# Reading a nanobody interface, mutation by mutation

The target is 5-carboxymethyl-2-hydroxymuconate Delta-isomerase from Flavobacterium: MPHFIIDCSENVIRLKSADDIMQDVFNAALSTGLFDEAEIKVRINPFSYYNNGNSIKDFIHVFAYIMEGRNVEQKANLSKVIVSKLNRVLPEVPVISINIKDFEKASYFNKTMI

The starting binder is a nanobody (VHH): QVQLVESGGGLVQAGGSLRLACIASGRTPSRKAMAWFRQAPGKEREFVAAISWSSGSTYYGESVKGRFTISRDNAKNTVYLQMNRLKPEDTAVYFCAADLNHDFGAIGDRSYDFWGQGTQVTVSS

The site spans the target's Gly33–Asp36 and Glu68–Asn71 loops, with Met1, Met67 and helical Glu39, Gln74 and Lys105. The binder approaches mainly through CDR3, with contacts from CDR1 and CDR2. Numbering runs sequentially along each chain, without an antibody scheme.

Every structure and every gain, loss or tie described here is computed, not measured. Mutations are always in the binder, and each variant is compared with the running best.

## CDR3 along the target's loops

What does tyrosine 112 to glycine do to affinity? This tyrosine only grazes the target's Lys105.

Result: It lowers predicted affinity, and no reliable pose emerges. So faint a contact explains little; the ring may support CDR3 itself.

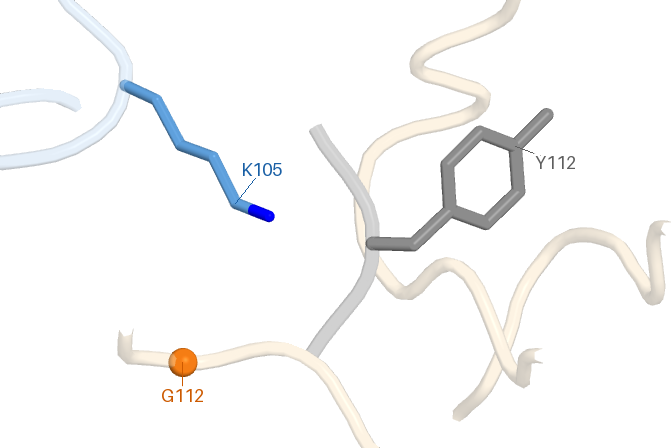
Tyrosine 112 to glycine, overlaid on the earlier pose near target Lys105, with the old side chain gray, the new orange and target residues blue. Here and below, any dashes link polar atoms that lie close in one sampled model; the discussion ignores those that don't recur across predictions.

Is glycine 105 to lysine tolerated? The glycine lies lightly against the target's Leu34, Arg70 and Gln74.

Result: No, predicted affinity falls sharply, and the placement becomes uncertain. There is probably too little room for a side chain.

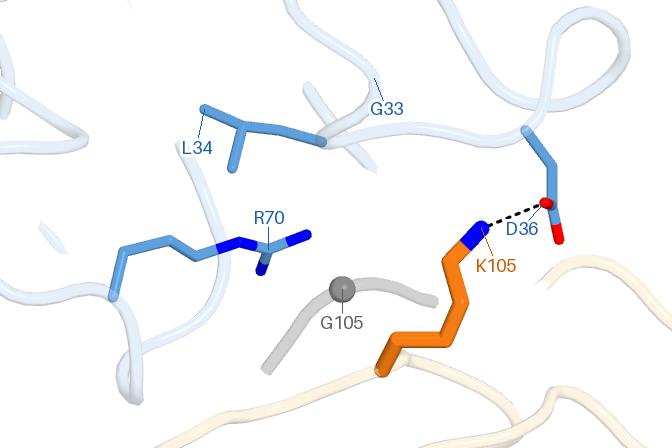
Glycine 105 to lysine, with target Gly33, Leu34, Asp36 and Arg70.

What happens to binding with glycine 108 to glutamate? The glycine shares a backbone hydrogen bond with the target's Gly69.

Result: It likely goes up, and this variant becomes the running best. Glu108 keeps the bond and packs against Gly69, while binder Arg110 gains a salt bridge to target Glu68. Both additions may help.

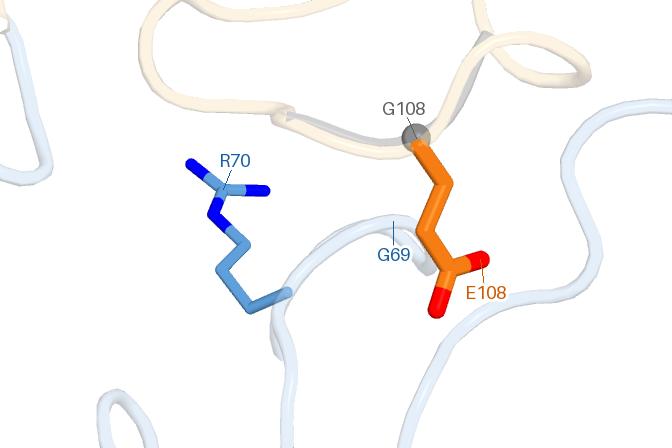
Glycine 108 to glutamate, with target Gly69 and Arg70.

Would histidine 102 to serine be a step backward? The histidine rests on the target's Met67.

Result: Yes, predicted binding worsens greatly, with no trustworthy pose. Serine is probably too small to fill the ring's space.

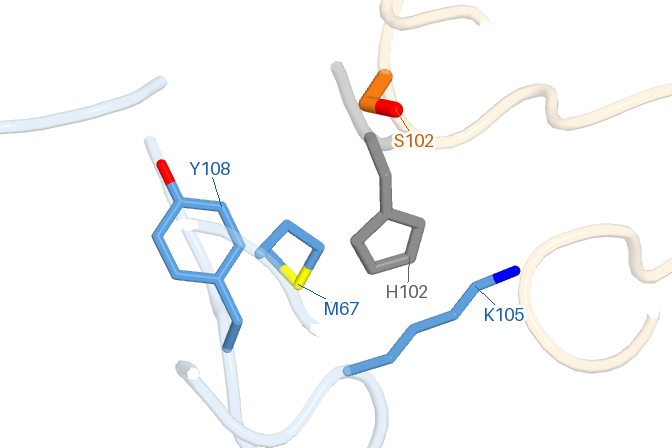
Histidine 102 to serine, overlaid on the earlier pose near target Met67, Lys105 and Tyr108.

## CDR2 and CDR3 around the target's Gln74

Would tyrosine 59 to phenylalanine compromise the binder's hold? This CDR2 tyrosine packs against the target's Leu34 and hydrogen-bonds to Gln74.

Result: Yes, the hold is predicted to weaken. Phe59 leans on Gln74 but loses the bond and the Leu34 packing, suggesting that the hydroxyl anchors the ring.

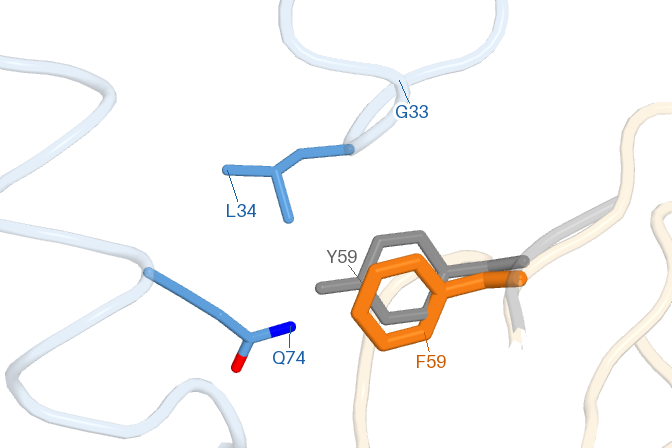
Tyrosine 59 to phenylalanine, with target Gly33, Leu34 and Gln74.

Is the glycine 105 to asparagine variant predicted to bind more strongly? The glycine again just brushes the target's Leu34, Arg70 and Gln74.

Result: No, it appears to bind far more weakly and lacks a dependable pose. Asparagine is shorter than lysine and uncharged, which points to crowding or a backbone shape that needs glycine.

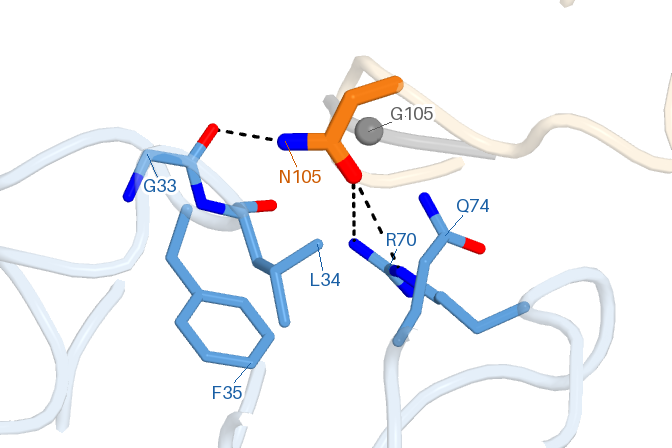
Glycine 105 to asparagine, with target Gly33, Leu34, Phe35, Arg70 and Gln74.

What does tyrosine 59 to glutamine do to affinity? The tyrosine offers packing to the target's Leu34 and a hydrogen bond to Gln74.

Result: It lowers predicted affinity. Gln59 only skims the target's Gly33, Leu34 and Gln74. With phenylalanine also weaker, the position seems to need both ring and hydroxyl.

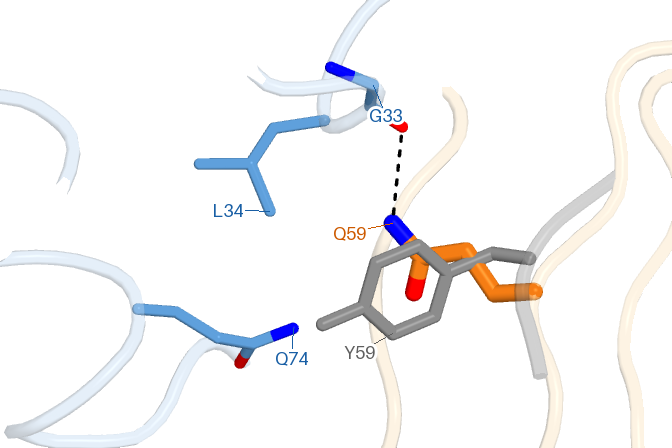
Tyrosine 59 to glutamine, with target Gly33, Leu34 and Gln74.

Is isoleucine 107 to glutamine tolerated? The isoleucine packs against the target's Asn71 and Gln74, and its backbone bonds to Gly69.

Result: No, much of the predicted affinity is lost, and the pose is unreliable. Even among polar neighbours, a branched hydrophobic side chain may fit better than a flexible amide.

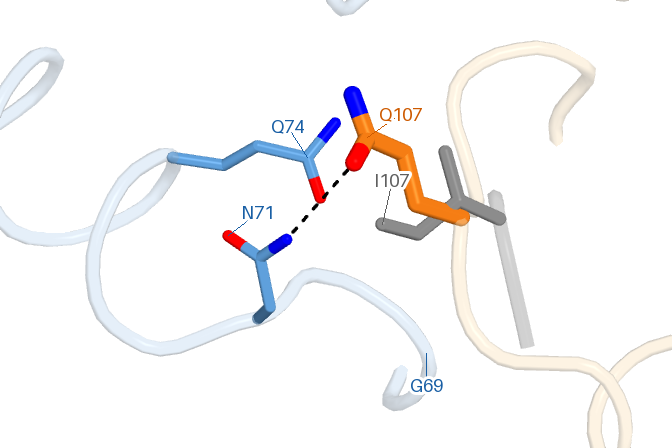
Isoleucine 107 to glutamine, with target Gly69, Asn71 and Gln74.

## Around the target's Asp36 and Arg70

What happens to binding with phenylalanine 104 to isoleucine? The ring sits against the target's Phe35, and the backbone hydrogen-bonds to Arg70.

Result: It likely goes up, and Ile104 joins Glu108 in the running best. Isoleucine only grazes target residues 33–36, but three binder neighbours gain: Arg31 forms a salt bridge with Glu39, Tyr59 packs against Gly33, and His102 hydrogen-bonds to Asp36. The smaller side chain may let them settle closer.

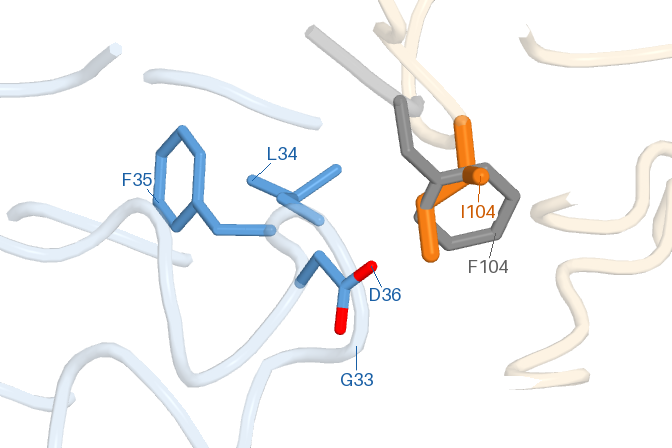
Phenylalanine 104 to isoleucine, with target Gly33, Leu34, Phe35 and Asp36.

Would aspartate 103 to glycine be a step backward? The aspartate forms a salt bridge with the target's Arg70.

Result: Yes, predicted binding worsens. Gly103 hardly reaches Arg70, and binder Arg31 loses its bridge to target Glu39. Losing both charge pairs plausibly explains the drop.

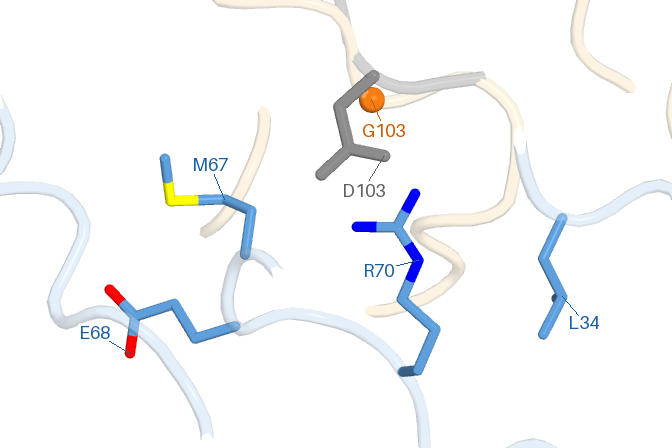
Aspartate 103 to glycine, with target Leu34, Met67, Glu68 and Arg70.

Would serine 52 to glutamine compromise the hold? This CDR2 serine hydrogen-bonds to the target's Asp36.

Result: Yes, the hold is expected to loosen. Gln52 presses against Asp36 without bonding, and binder His102 loses its own bond to that residue. Glutamine is probably too long here.

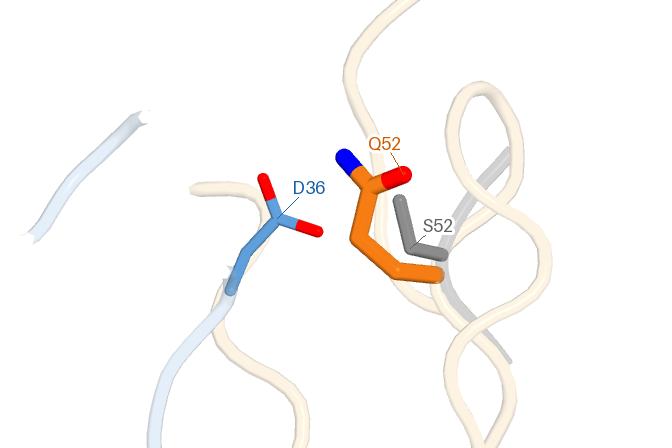
Serine 52 to glutamine, with target Asp36.

Is a variant with tyrosine 59 to proline and glycine 105 to phenylalanine predicted to bind more strongly? The tyrosine covers the target's Gly33 and Leu34 and bonds to Gln74. The glycine's backbone now bonds to Leu34 and Gln74.

Result: No, it appears to bind far more weakly, with no credible pose. Either mutation could be responsible, since earlier changes at each position were unfavorable.

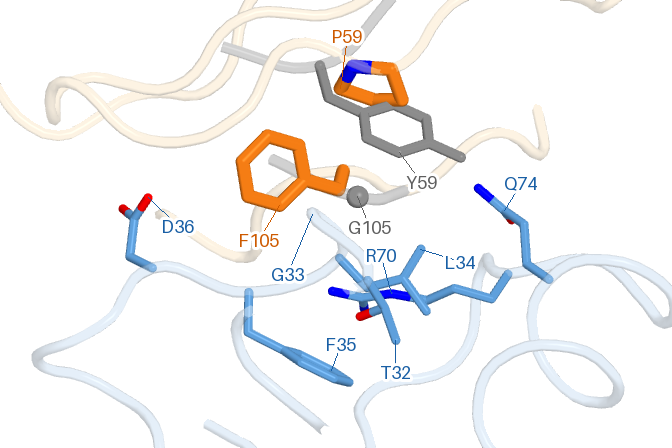
Glycine 105 to phenylalanine and tyrosine 59 to proline, with target Thr32, Gly33, Leu34, Phe35, Asp36, Arg70 and Gln74.

## CDR3 beside the target's Met67 and Lys105

What does serine 111 to glycine do to affinity? The serine's backbone hydrogen-bonds to the target's Lys105.

Result: It leaves predicted affinity about unchanged, so the running best keeps serine. The bond survives, as it needs no side chain. Binder Glu108 gains packing against target Asn71, while binder Asn101 loses packing against Lys105.

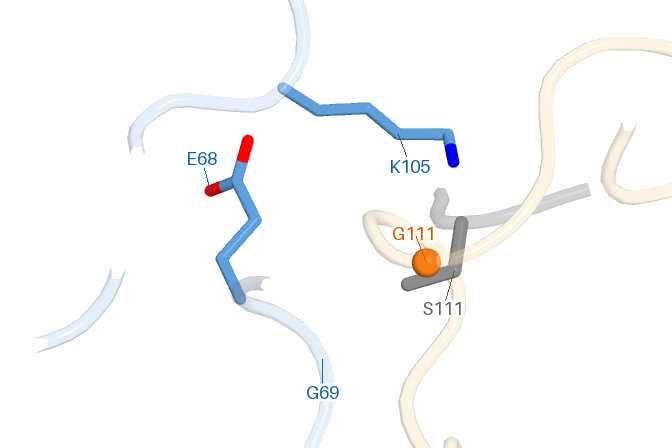
Serine 111 to glycine, with target Glu68, Gly69 and Lys105.

Are aspartate 103 to glutamine and serine 111 to threonine tolerated together? The aspartate pairs with the target's Arg70, and the serine's backbone bonds to Lys105.

Result: Yes, predicted affinity even improves greatly, and both enter the running best. Gln103 hydrogen-bonds to Arg70 and packs against it and the target's Met1 and Met67. Thr111 keeps the backbone bond and adds packing against target Glu68. Binder His102 switches its hydrogen bond from target Asp36 to Glu39. This variant alone cannot divide the credit.

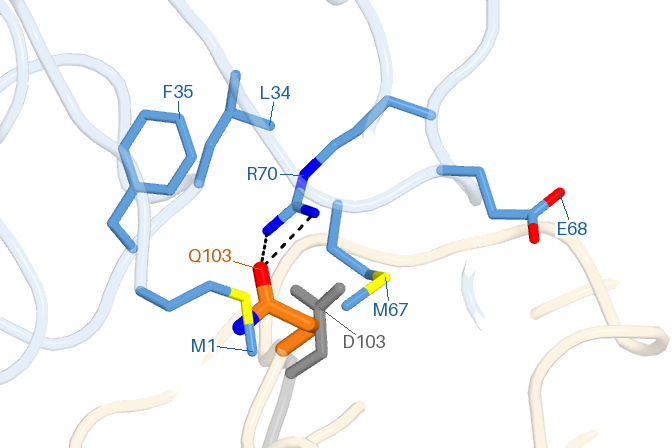
Aspartate 103 to glutamine, with target Met1, Leu34, Phe35, Met67, Glu68 and Arg70.

What happens to binding with glutamine 103 to leucine plus isoleucine 107 to leucine? The glutamine contacts the target's Met1, Met67 and Arg70. The isoleucine packs against Asn71 and Gln74, with a backbone bond to Gly69.

Result: It likely goes down steeply. Leu103 keeps both methionine contacts but loses Arg70, Leu107 loses only Asn71, and binder His102 stops packing against target Asp36. The missing amide, the altered branching or both could be responsible.

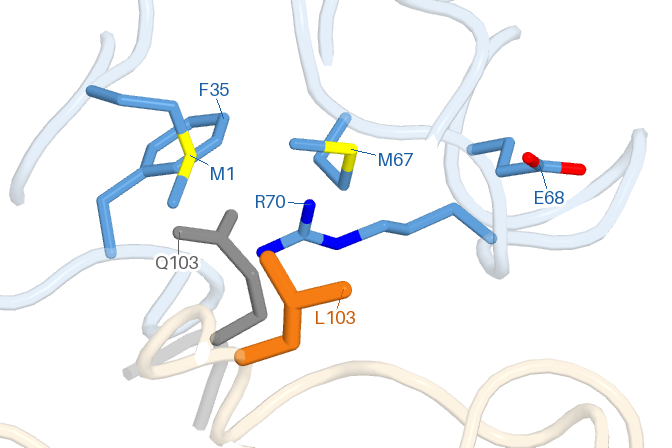
Glutamine 103 to leucine, with target Met1, Phe35, Met67, Glu68 and Arg70.

Would glutamine 103 to aspartate, with Thr111 retained, be a step backward? The glutamine bonds to the target's Arg70 and packs against it, Met1 and Met67.

Result: Yes, predicted binding worsens. The Arg70 salt bridge returns, but the methionine packing disappears, as do binder His102's bond to target Glu39 and binder Ile104's packing against target Phe35. This isolates a benefit of Gln103, probably from its longer reach and neutral, hydrogen-bonding tip.

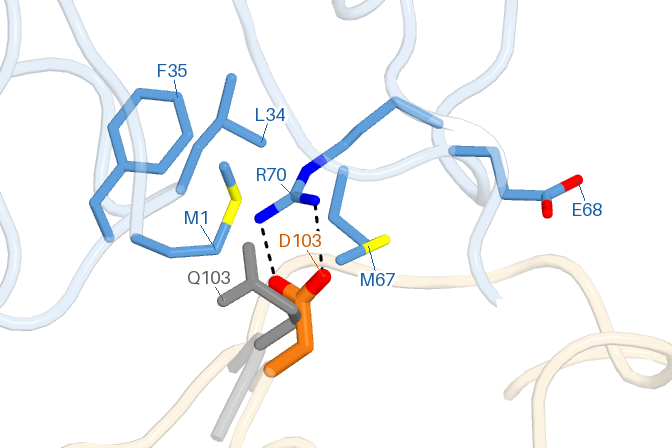
Glutamine 103 to aspartate, with target Met1, Leu34, Phe35, Met67, Glu68 and Arg70.

## What this target wants

The best design carries Gln103, Ile104, Glu108 and Thr111. It has a confidently modelled interface and is predicted to bind far better than the starting nanobody.

Its sequence is: QVQLVESGGGLVQAGGSLRLACIASGRTPSRKAMAWFRQAPGKEREFVAAISWSSGSTYYGESVKGRFTISRDNAKNTVYLQMNRLKPEDTAVYFCAADLNHQIGAIEDRTYDFWGQGTQVTVSS

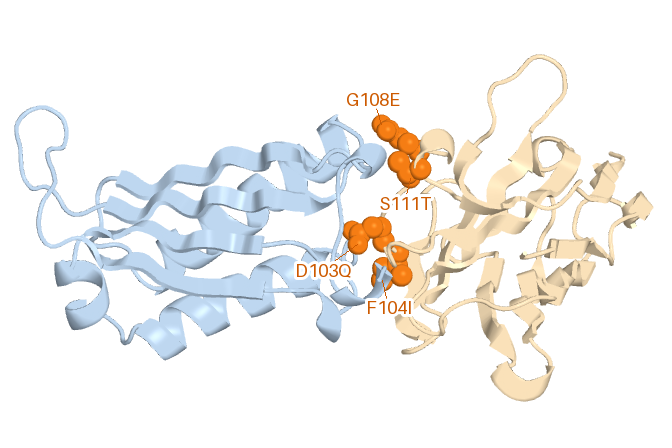
The final complex, with the target pale blue, the binder pale orange and side chains that differ from the start as orange spheres.

The predictions favor a closely fitted CDR3. Binder position 102 suits histidine's polar ring, and 103 a long, neutral amide that reaches the target's Met1, Met67 and Arg70. Position 104 prefers isoleucine to phenylalanine against target Phe35. Gly105 and Ile107 hold backbone bonds to the target's two loops and are best retained, as is Tyr112. Glutamate is favored over glycine at 108, while threonine's separate value at 111 is unresolved.

In CDR2, the predictions favor a short hydroxyl side chain at 52 and tyrosine's ring and hydroxyl at 59. The final model also pairs binder Arg31 with target Glu39, binder Arg110 with target Glu68, and binder Asp99 and Asp113 with target Lys105.

They disfavor adding a side chain at binder position 105, shrinking 102, 103 or 112, and placing glutamine at 52, 59 or 107.